Fitting a helical minibinder to an SH2 domain-containing protein

A protein surface that mixes hydrocarbon side chains with polar groups poses a chemical problem: a binder must cover the oily parts without crowding them, and without cutting polar atoms off from water unless it offers them a partner. Here the surface belongs to an SH2 domain-containing protein from Strongyloidea, and the binder is a 78-residue helical miniprotein. Every structure and outcome below is a computed prediction, with no measurement behind it.

Target sequence: MVNHYASAVTVQVSASKTPPHRRVSLLERIVRSHPIWYLQHLGRPAATHLLKQMEPGNFIVRSSSKPGCMAISVRLPNEHEALTDHYIVQYGARGNVIRLESSPYSFSSLPLLIEHYCLHPEELQICLCLPYAVLACQTTKELQSLALLGQGKCVVEV

Starting binder sequence: MSIEEYKDEFEEVEESASDFIFLAKLNGISKETGLKSYSNLLDDIIKANKDDDDDDDEEIEKLKKKYVDSFKKELDKQ

Predicted complex (target, then binder):
Amino acid sequence: MVNHYASAVTVQVSASKTPPHRRVSLLERIVRSHPIWYLQHLGRPAATHLLKQMEPGNFIVRSSSKPGCMAISVRLPNEHEALTDHYIVQYGARGNVIRLESSPYSFSSLPLLIEHYCLHPEELQICLCLPYAVLACQTTKELQSLALLGQGKCVVEV
Amino acid sequence: MSIEEYKDEFEEVEESASDFIFLAKLNGISKETGLKSYSNLLDDIIKANKDDDDDDDEEIEKLKKKYVDSFKKELDKQ
Repeated sequence: MVNHYASAVTVQVSASKTPPHRRVSLLERIVRSHPIWYLQHLGRPAATHLLKQMEPGNFIVRSSSKPGCMAISVRLPNEHEALTDHYIVQYGARGNVIRLESSPYSFSSLPLLIEHYCLHPEELQICLCLPYAVLACQTTKELQSLALLGQGKCVVEV
Repeated sequence: MSIEEYKDEFEEVEESASDFIFLAKLNGISKETGLKSYSNLLDDIIKANKDDDDDDDEEIEKLKKKYVDSFKKELDKQ
């Protein structure tokens, strides 16, 4: 699933020579940075220790000990006593409806769920926020290069 | 938890070591802080799984040091 996104985007790079005023959308940043925030080998303790060293709103989507679920771990603002919070992500019976546990909001894909919570905190204590390195990218090519470093590829532009 | 079960837990965490190093680097976290954070992660896993039996403490700490040293070698390559 992740590799499909990366492969398709990489093939289409040549069209990105358009003028620099063309902005990379939030959704495109989320999709293209998937290897950076989607880390299924990380458990809750690893995510917690990493997030303590990251910026408020930064997040990791990871495995959950709850069968059939994932989790989103989020760095909380510094004024909180607990520096992280964790939310269970549920899939519908057919895997095509995704939502936070007990949330009234459901989505057709993980990137759309993340986009929503980047823009609207809703039941979260803070909006999700992509890492600064991702937000600082000005072009699709920069995003692709950064995401490849997350996969352990040889691209080194960042 | 037996020493072999701790080894399984630490190896599962080690599978994420490259992700851990990459995210730390991406966010400007120093190698020193990253190493300390990884060591603390292993300590928290030990705490979470420790039985009342004290016989394994020295052996568990020796095992932890092996994985911290392995992580440090990988970290220093970056």

Each variant is compared with the baseline, the best design up to that point.

1. Would you expect S37H to loosen the binder's hold on the target? Yes, the predicted hold loosens greatly. Ser37, in the binder's second helix, only grazes target His49, and with histidine there the binder has no reliable placement. The larger ring may not fit, though no trustworthy contacts are available to confirm this. Ser37 stays.

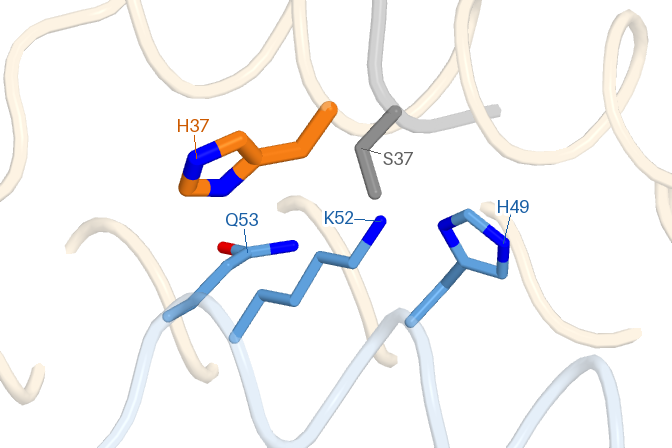
S37H is shown with the old side chain in gray, the new one in orange, and target His49, Lys52 and Gln53 in blue. In every panel, a dashed line is a polar contact in that particular model; some don't hold up in repeat predictions, and the text doesn't count them.

2. Is E15H bad news for binding? No, it is predicted to be neither good nor bad. Glutamate and histidine at this first-helix position both just brush target His41, which suggests that the negative charge matters little here. Binder Leu23 gains a contact with target Ile36, to no evident benefit. The baseline keeps Glu15.

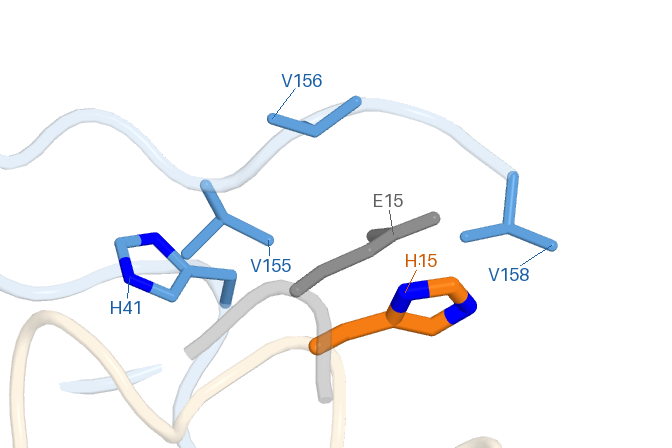
E15H is shown near target His41, Val155, Val156 and Val158.

3. How would you categorise L41P: affinity-enhancing, affinity-reducing or affinity-neutral? It is computed to be strongly affinity-reducing. Binder Leu41 rests against target Pro45, Ala46 and His49, whereas the proline variant finds no convincing bound arrangement. Proline lacks both leucine's reach and the backbone NH that a helix uses for hydrogen bonding, so it probably costs packing and distorts the second helix. Leu41 stays.

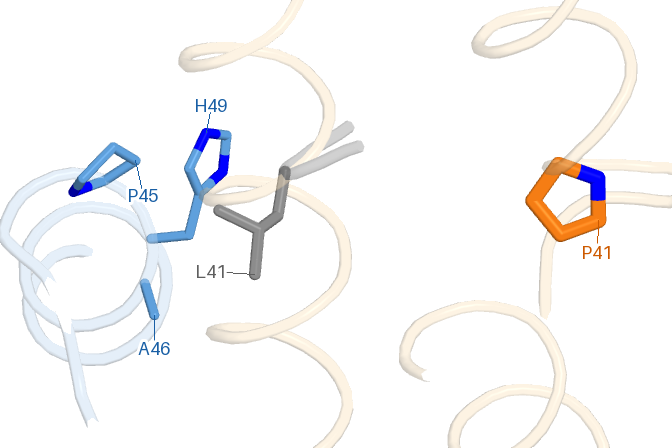
L41P is laid onto the earlier design's pose, beside target Pro45, Ala46 and His49.

4. Does I29N sacrifice binding strength? Yes, much of the predicted strength is lost. Ile29, in the loop between the binder's first and second helices, leans on target Gln53. With asparagine, the geometry of the complex becomes uncertain. Glutamine has a hydrocarbon stem beneath its polar tip, which may suit isoleucine better than it suits a small amide. Ile29 is retained.

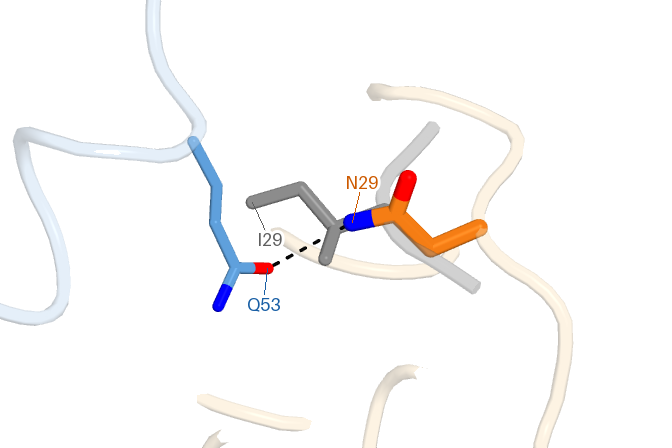
I29N is shown next to target Gln53.

5. Would you expect L23A to loosen the binder's hold? No, the modelled hold tightens. Leu23, in the first helix, touches target Leu39, Leu50 and Ile60, while alanine reaches only Leu50. Elsewhere, binder Asp19 gains target Leu42 and binder Asn27 gains target Pro131, although binder Leu26 loses target Ala133. The smaller side chain plausibly lets the helix settle more comfortably. This variant becomes the baseline.

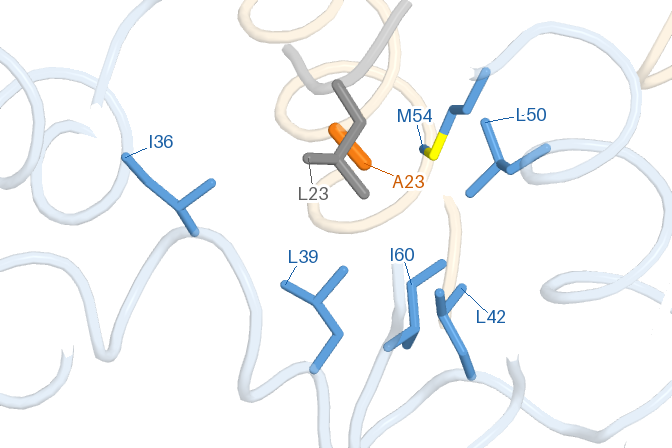
L23A is shown among target Ile36, Leu39, Leu42, Leu50, Met54 and Ile60.

6. Is E5S bad news for binding? No, predicted binding is about the same. Neither glutamate nor serine, early in the binder's first helix, makes lasting contact with the target, so the interface has little to gain or lose directly. The substitution is not carried forward.

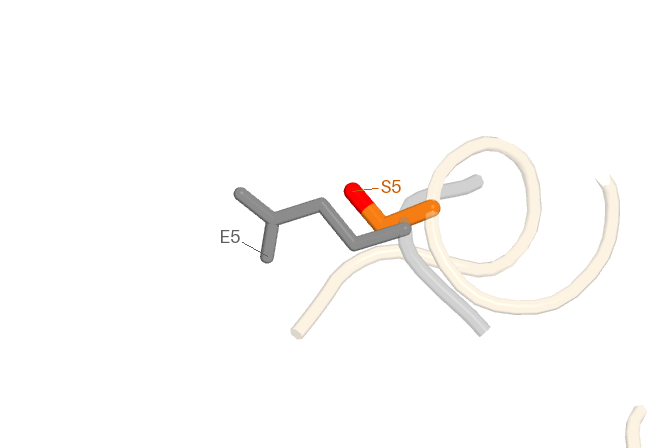
E5S is shown with no target residue close enough to draw.

7. Is A23V affinity-enhancing, affinity-reducing or affinity-neutral? It is predicted to be sharply affinity-reducing. Valine keeps alanine's contact with target Leu50 and adds target Met54, but binder Asn27 parts from target Pro131. Since alanine outperforms both leucine and valine, space at this position appears tight, and valine's branching next to the backbone may also suit the helix poorly. Ala23 stays.

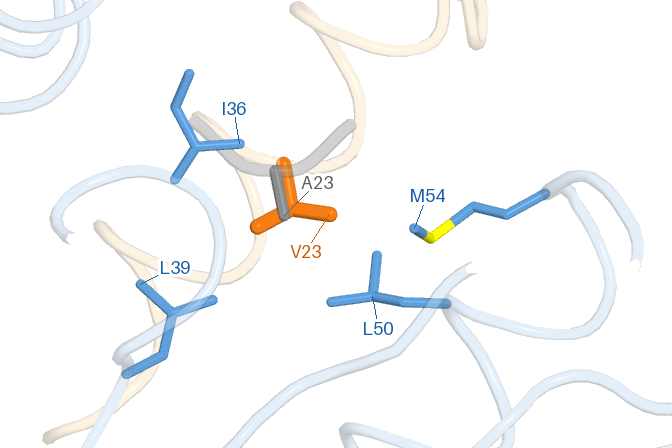
A23V is shown with target Ile36, Leu39, Leu50 and Met54.

8. Does I29H sacrifice binding strength? Yes, the computed loss is large. The baseline's loop isoleucine lies against target Gln53, but the histidine variant cannot be positioned with confidence. Histidine and asparagine differ in shape yet fare alike, suggesting that this position needs isoleucine's nonpolar character or its particular shape. The baseline is unchanged.

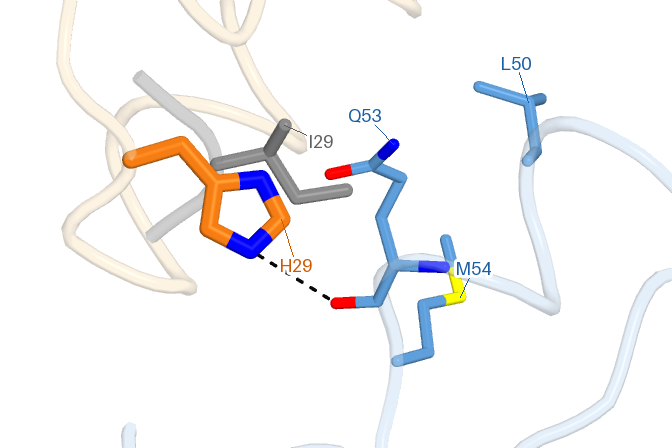
I29H is shown near target Leu50, Gln53 and Met54.

9. Would you expect K47E to loosen the binder's hold? No, it is predicted to tighten it. Neither lysine nor glutamate at this second-helix position touches the target consistently, so the contacts do not explain the gain. Reversing the charge might alter long-range electrostatics or the binder's own stability. K47E joins L23A in the baseline.

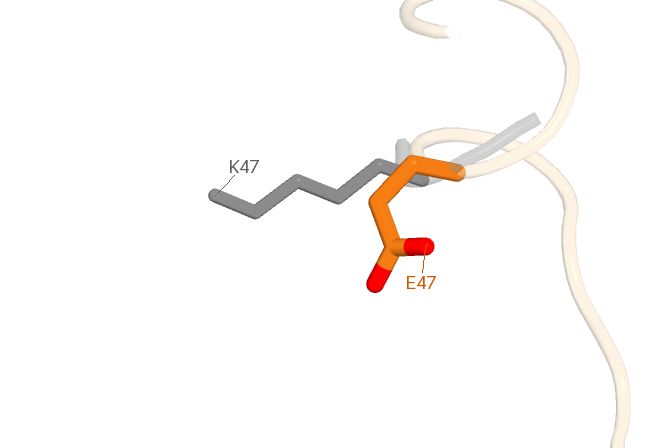
K47E is shown on the binder, with no target residue within drawing range.

10. Is F20W bad news for binding? Yes, predicted binding weakens. Phe20, in the first helix, sits against target Leu50. Tryptophan also reaches target Leu42 and Ala46 and hydrogen-bonds to the Ala46 backbone, while binder Ser37 gains a hydrogen bond to the backbone of target His49. However, binder Asp19 loses target Leu39, and binder Ala23 loses target Leu50. The larger ring seems to win its contacts at its neighbours' expense. Phe20 stays.

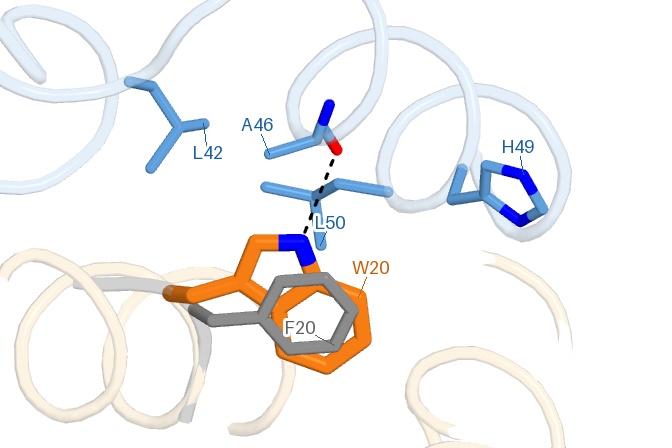
F20W is shown with target Leu42, Ala46, His49 and Leu50.

11. Does L41H enhance affinity, reduce it or leave it alone? It greatly reduces predicted affinity. Like leucine, the new histidine meets target Pro45, Ala46 and His49. Yet in the binder's first helix, Ser16, Asp19 and Phe22 lose their baseline contacts with target His41, Leu39 and Ile36, respectively. A flat, polar ring may match this patch poorly and shift the whole binder. The baseline keeps Leu41.

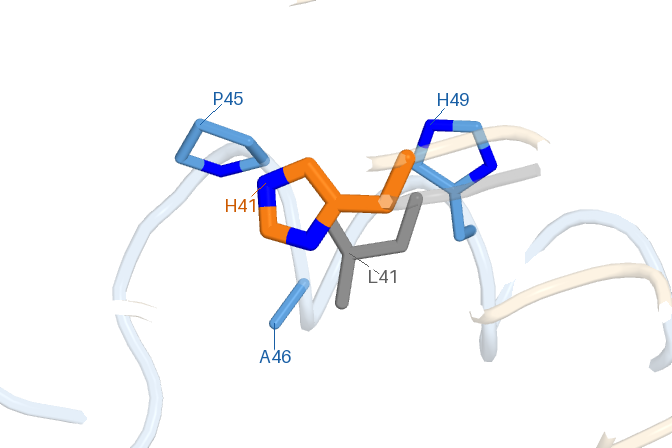
L41H is shown against target Pro45, Ala46 and His49.

12. Does N40T sacrifice binding strength? Yes, modelled strength falls. Asn40, in the second helix, hardly reaches target His49, whereas threonine presses against it. That added contact does not account for the decline, though a branched side chain might sit awkwardly in the helix or crowd the histidine. Asn40 remains.

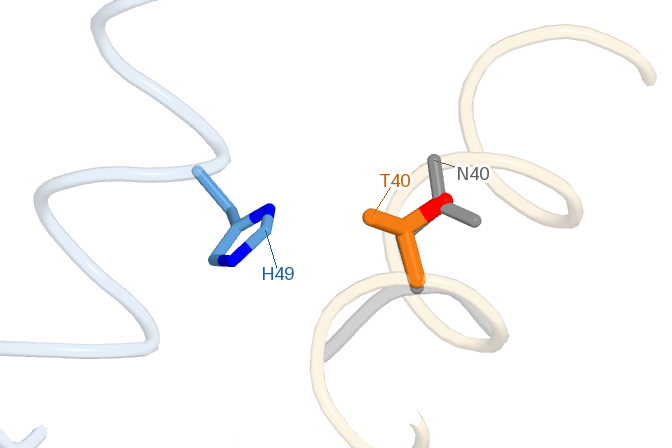
N40T is shown beside target His49.

13. Would you expect S16Y to loosen the binder's hold? Yes, the computed hold is far looser. Ser16, in the first helix, nestles against target His41 and Leu42. Tyrosine keeps these partners and adds target Ala46, but binder Asp19 loses target Leu39. The bulky ring probably wedges this part of the helix out of its preferred position. Ser16 stays.

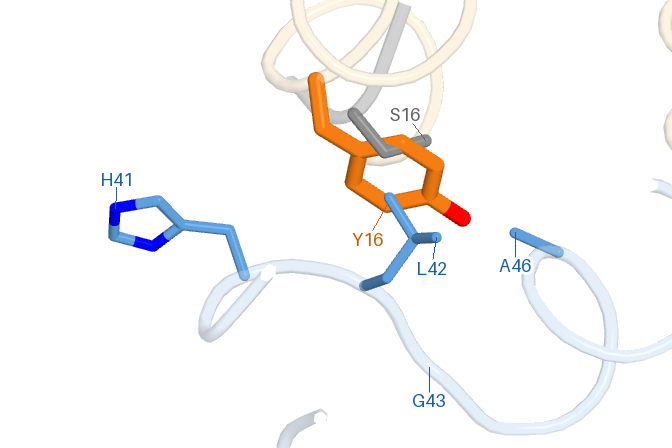
S16Y is shown with target His41, Leu42, Gly43 and Ala46.

14. Is D19Q bad news for binding? No, the prediction is good news. Asp19, in the first helix, lies against target Leu39, His41 and Leu42. Glutamine preserves that packing and adds hydrogen bonds to the backbone of target Gln40 and His41. It is longer, uncharged and able to donate as well as accept hydrogen bonds, which likely suits the backbone groups of this target loop. D19Q enters the baseline.

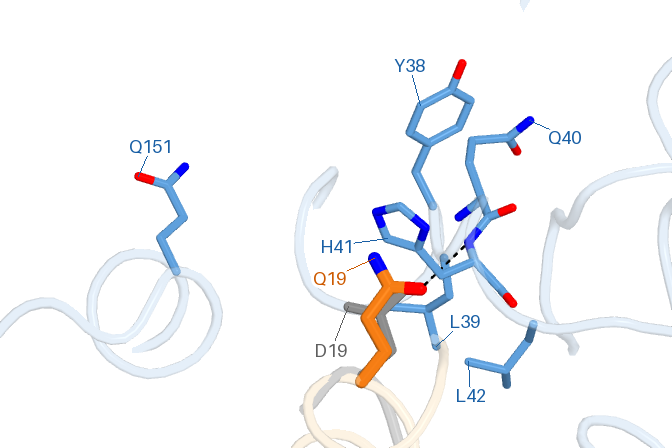
D19Q is shown with target Tyr38, Leu39, Gln40, His41, Leu42 and Gln151.

15. How would you categorise L26I: affinity-enhancing, affinity-reducing or affinity-neutral? It is modelled as affinity-enhancing. At this first-helix position, leucine and isoleucine both touch target Ile36 and Leu146, so the contacts alone leave the gain unexplained. The residues are isomers, and moving the branch may simply give a closer fit to this oily patch. L26I is carried forward.

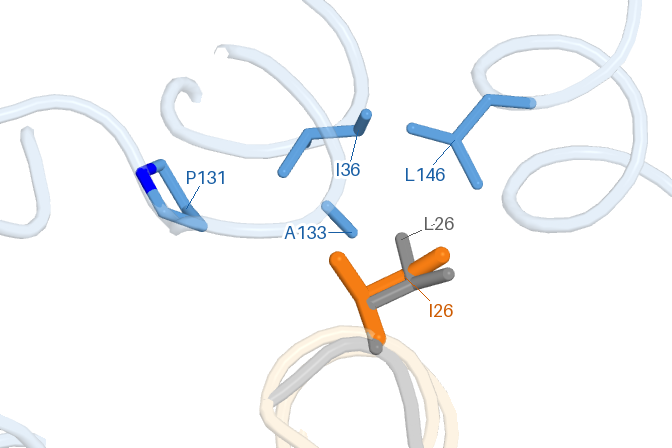
L26I is shown among target Ile36, Pro131, Ala133 and Leu146.

16. Does F22Q sacrifice binding strength? No, predicted strength is roughly preserved. Phe22, in the first helix, spreads across target Pro35, Ile36, Leu149 and Gly150, while glutamine retains only Gly150. The ring apparently contributes less than its broad footprint suggests, for reasons the contacts do not reveal. With no clear gain, the baseline keeps Phe22.

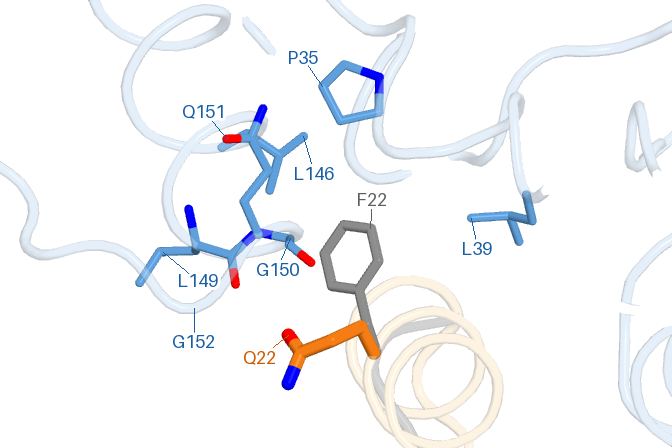
F22Q is shown near target Pro35, Leu39, Leu146, Leu149 and Gly150.

The best design combines L23A, K47E, D19Q and L26I. It is predicted to bind far better than the starting design, and its interface is modelled with confidence.

Final binder sequence: MSIEEYKDEFEEVEESASQFIFAAKINGISKETGLKSYSNLLDDIIEANKDDDDDDDEEIEKLKKKYVDSFKKELDKQ

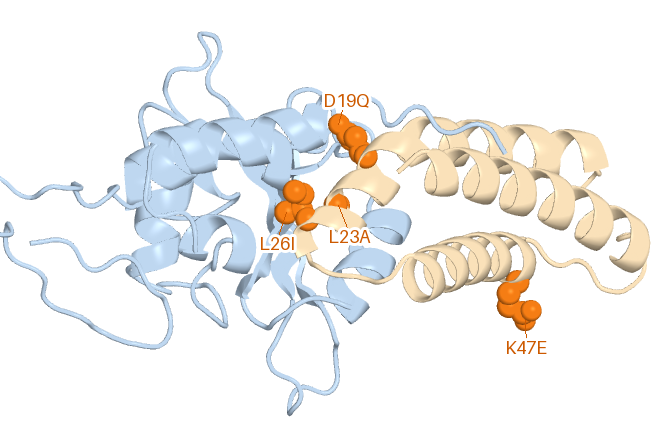
The whole final complex is shown with the target in pale blue, the binder in pale orange and the side chains that differ from the start as orange spheres.

Against this target, the predictions favor a first helix with carefully sized side chains. Binder positions 16 and 23 do best small, with serine facing target His41 and Leu42, and alanine facing target Leu50. Position 19 favors a neutral amide that reaches the backbone of target Gln40 and His41. Nonpolar packing comes from binder Phe20 on target Ala46 and Leu50, and from binder Ile26 on target Ile36 and Leu146.

Beyond that helix, the predictions favor aliphatic side chains at binder position 29, against target Gln53, and at position 41, against target Pro45, Ala46 and His49. Binder Asn27 meets target Met54 and Pro131, binder Thr33 meets target Gln53, and binder Asp44 hydrogen-bonds to target His49, but no variant tests their importance. Away from the interface, glutamate is preferred to lysine at binder position 47, while positions 5, 15 and 22 elsewhere on the binder tolerate the substitutions tried.

The changes to avoid in the binder, on these predictions, are extra bulk at positions 16, 20, 23 and 37, polar replacements at 29 and 41, proline at 41 and threonine at 40. A side chain that touches more of this target can still lower predicted affinity, so each substitution is best judged together with what happens to its neighbours.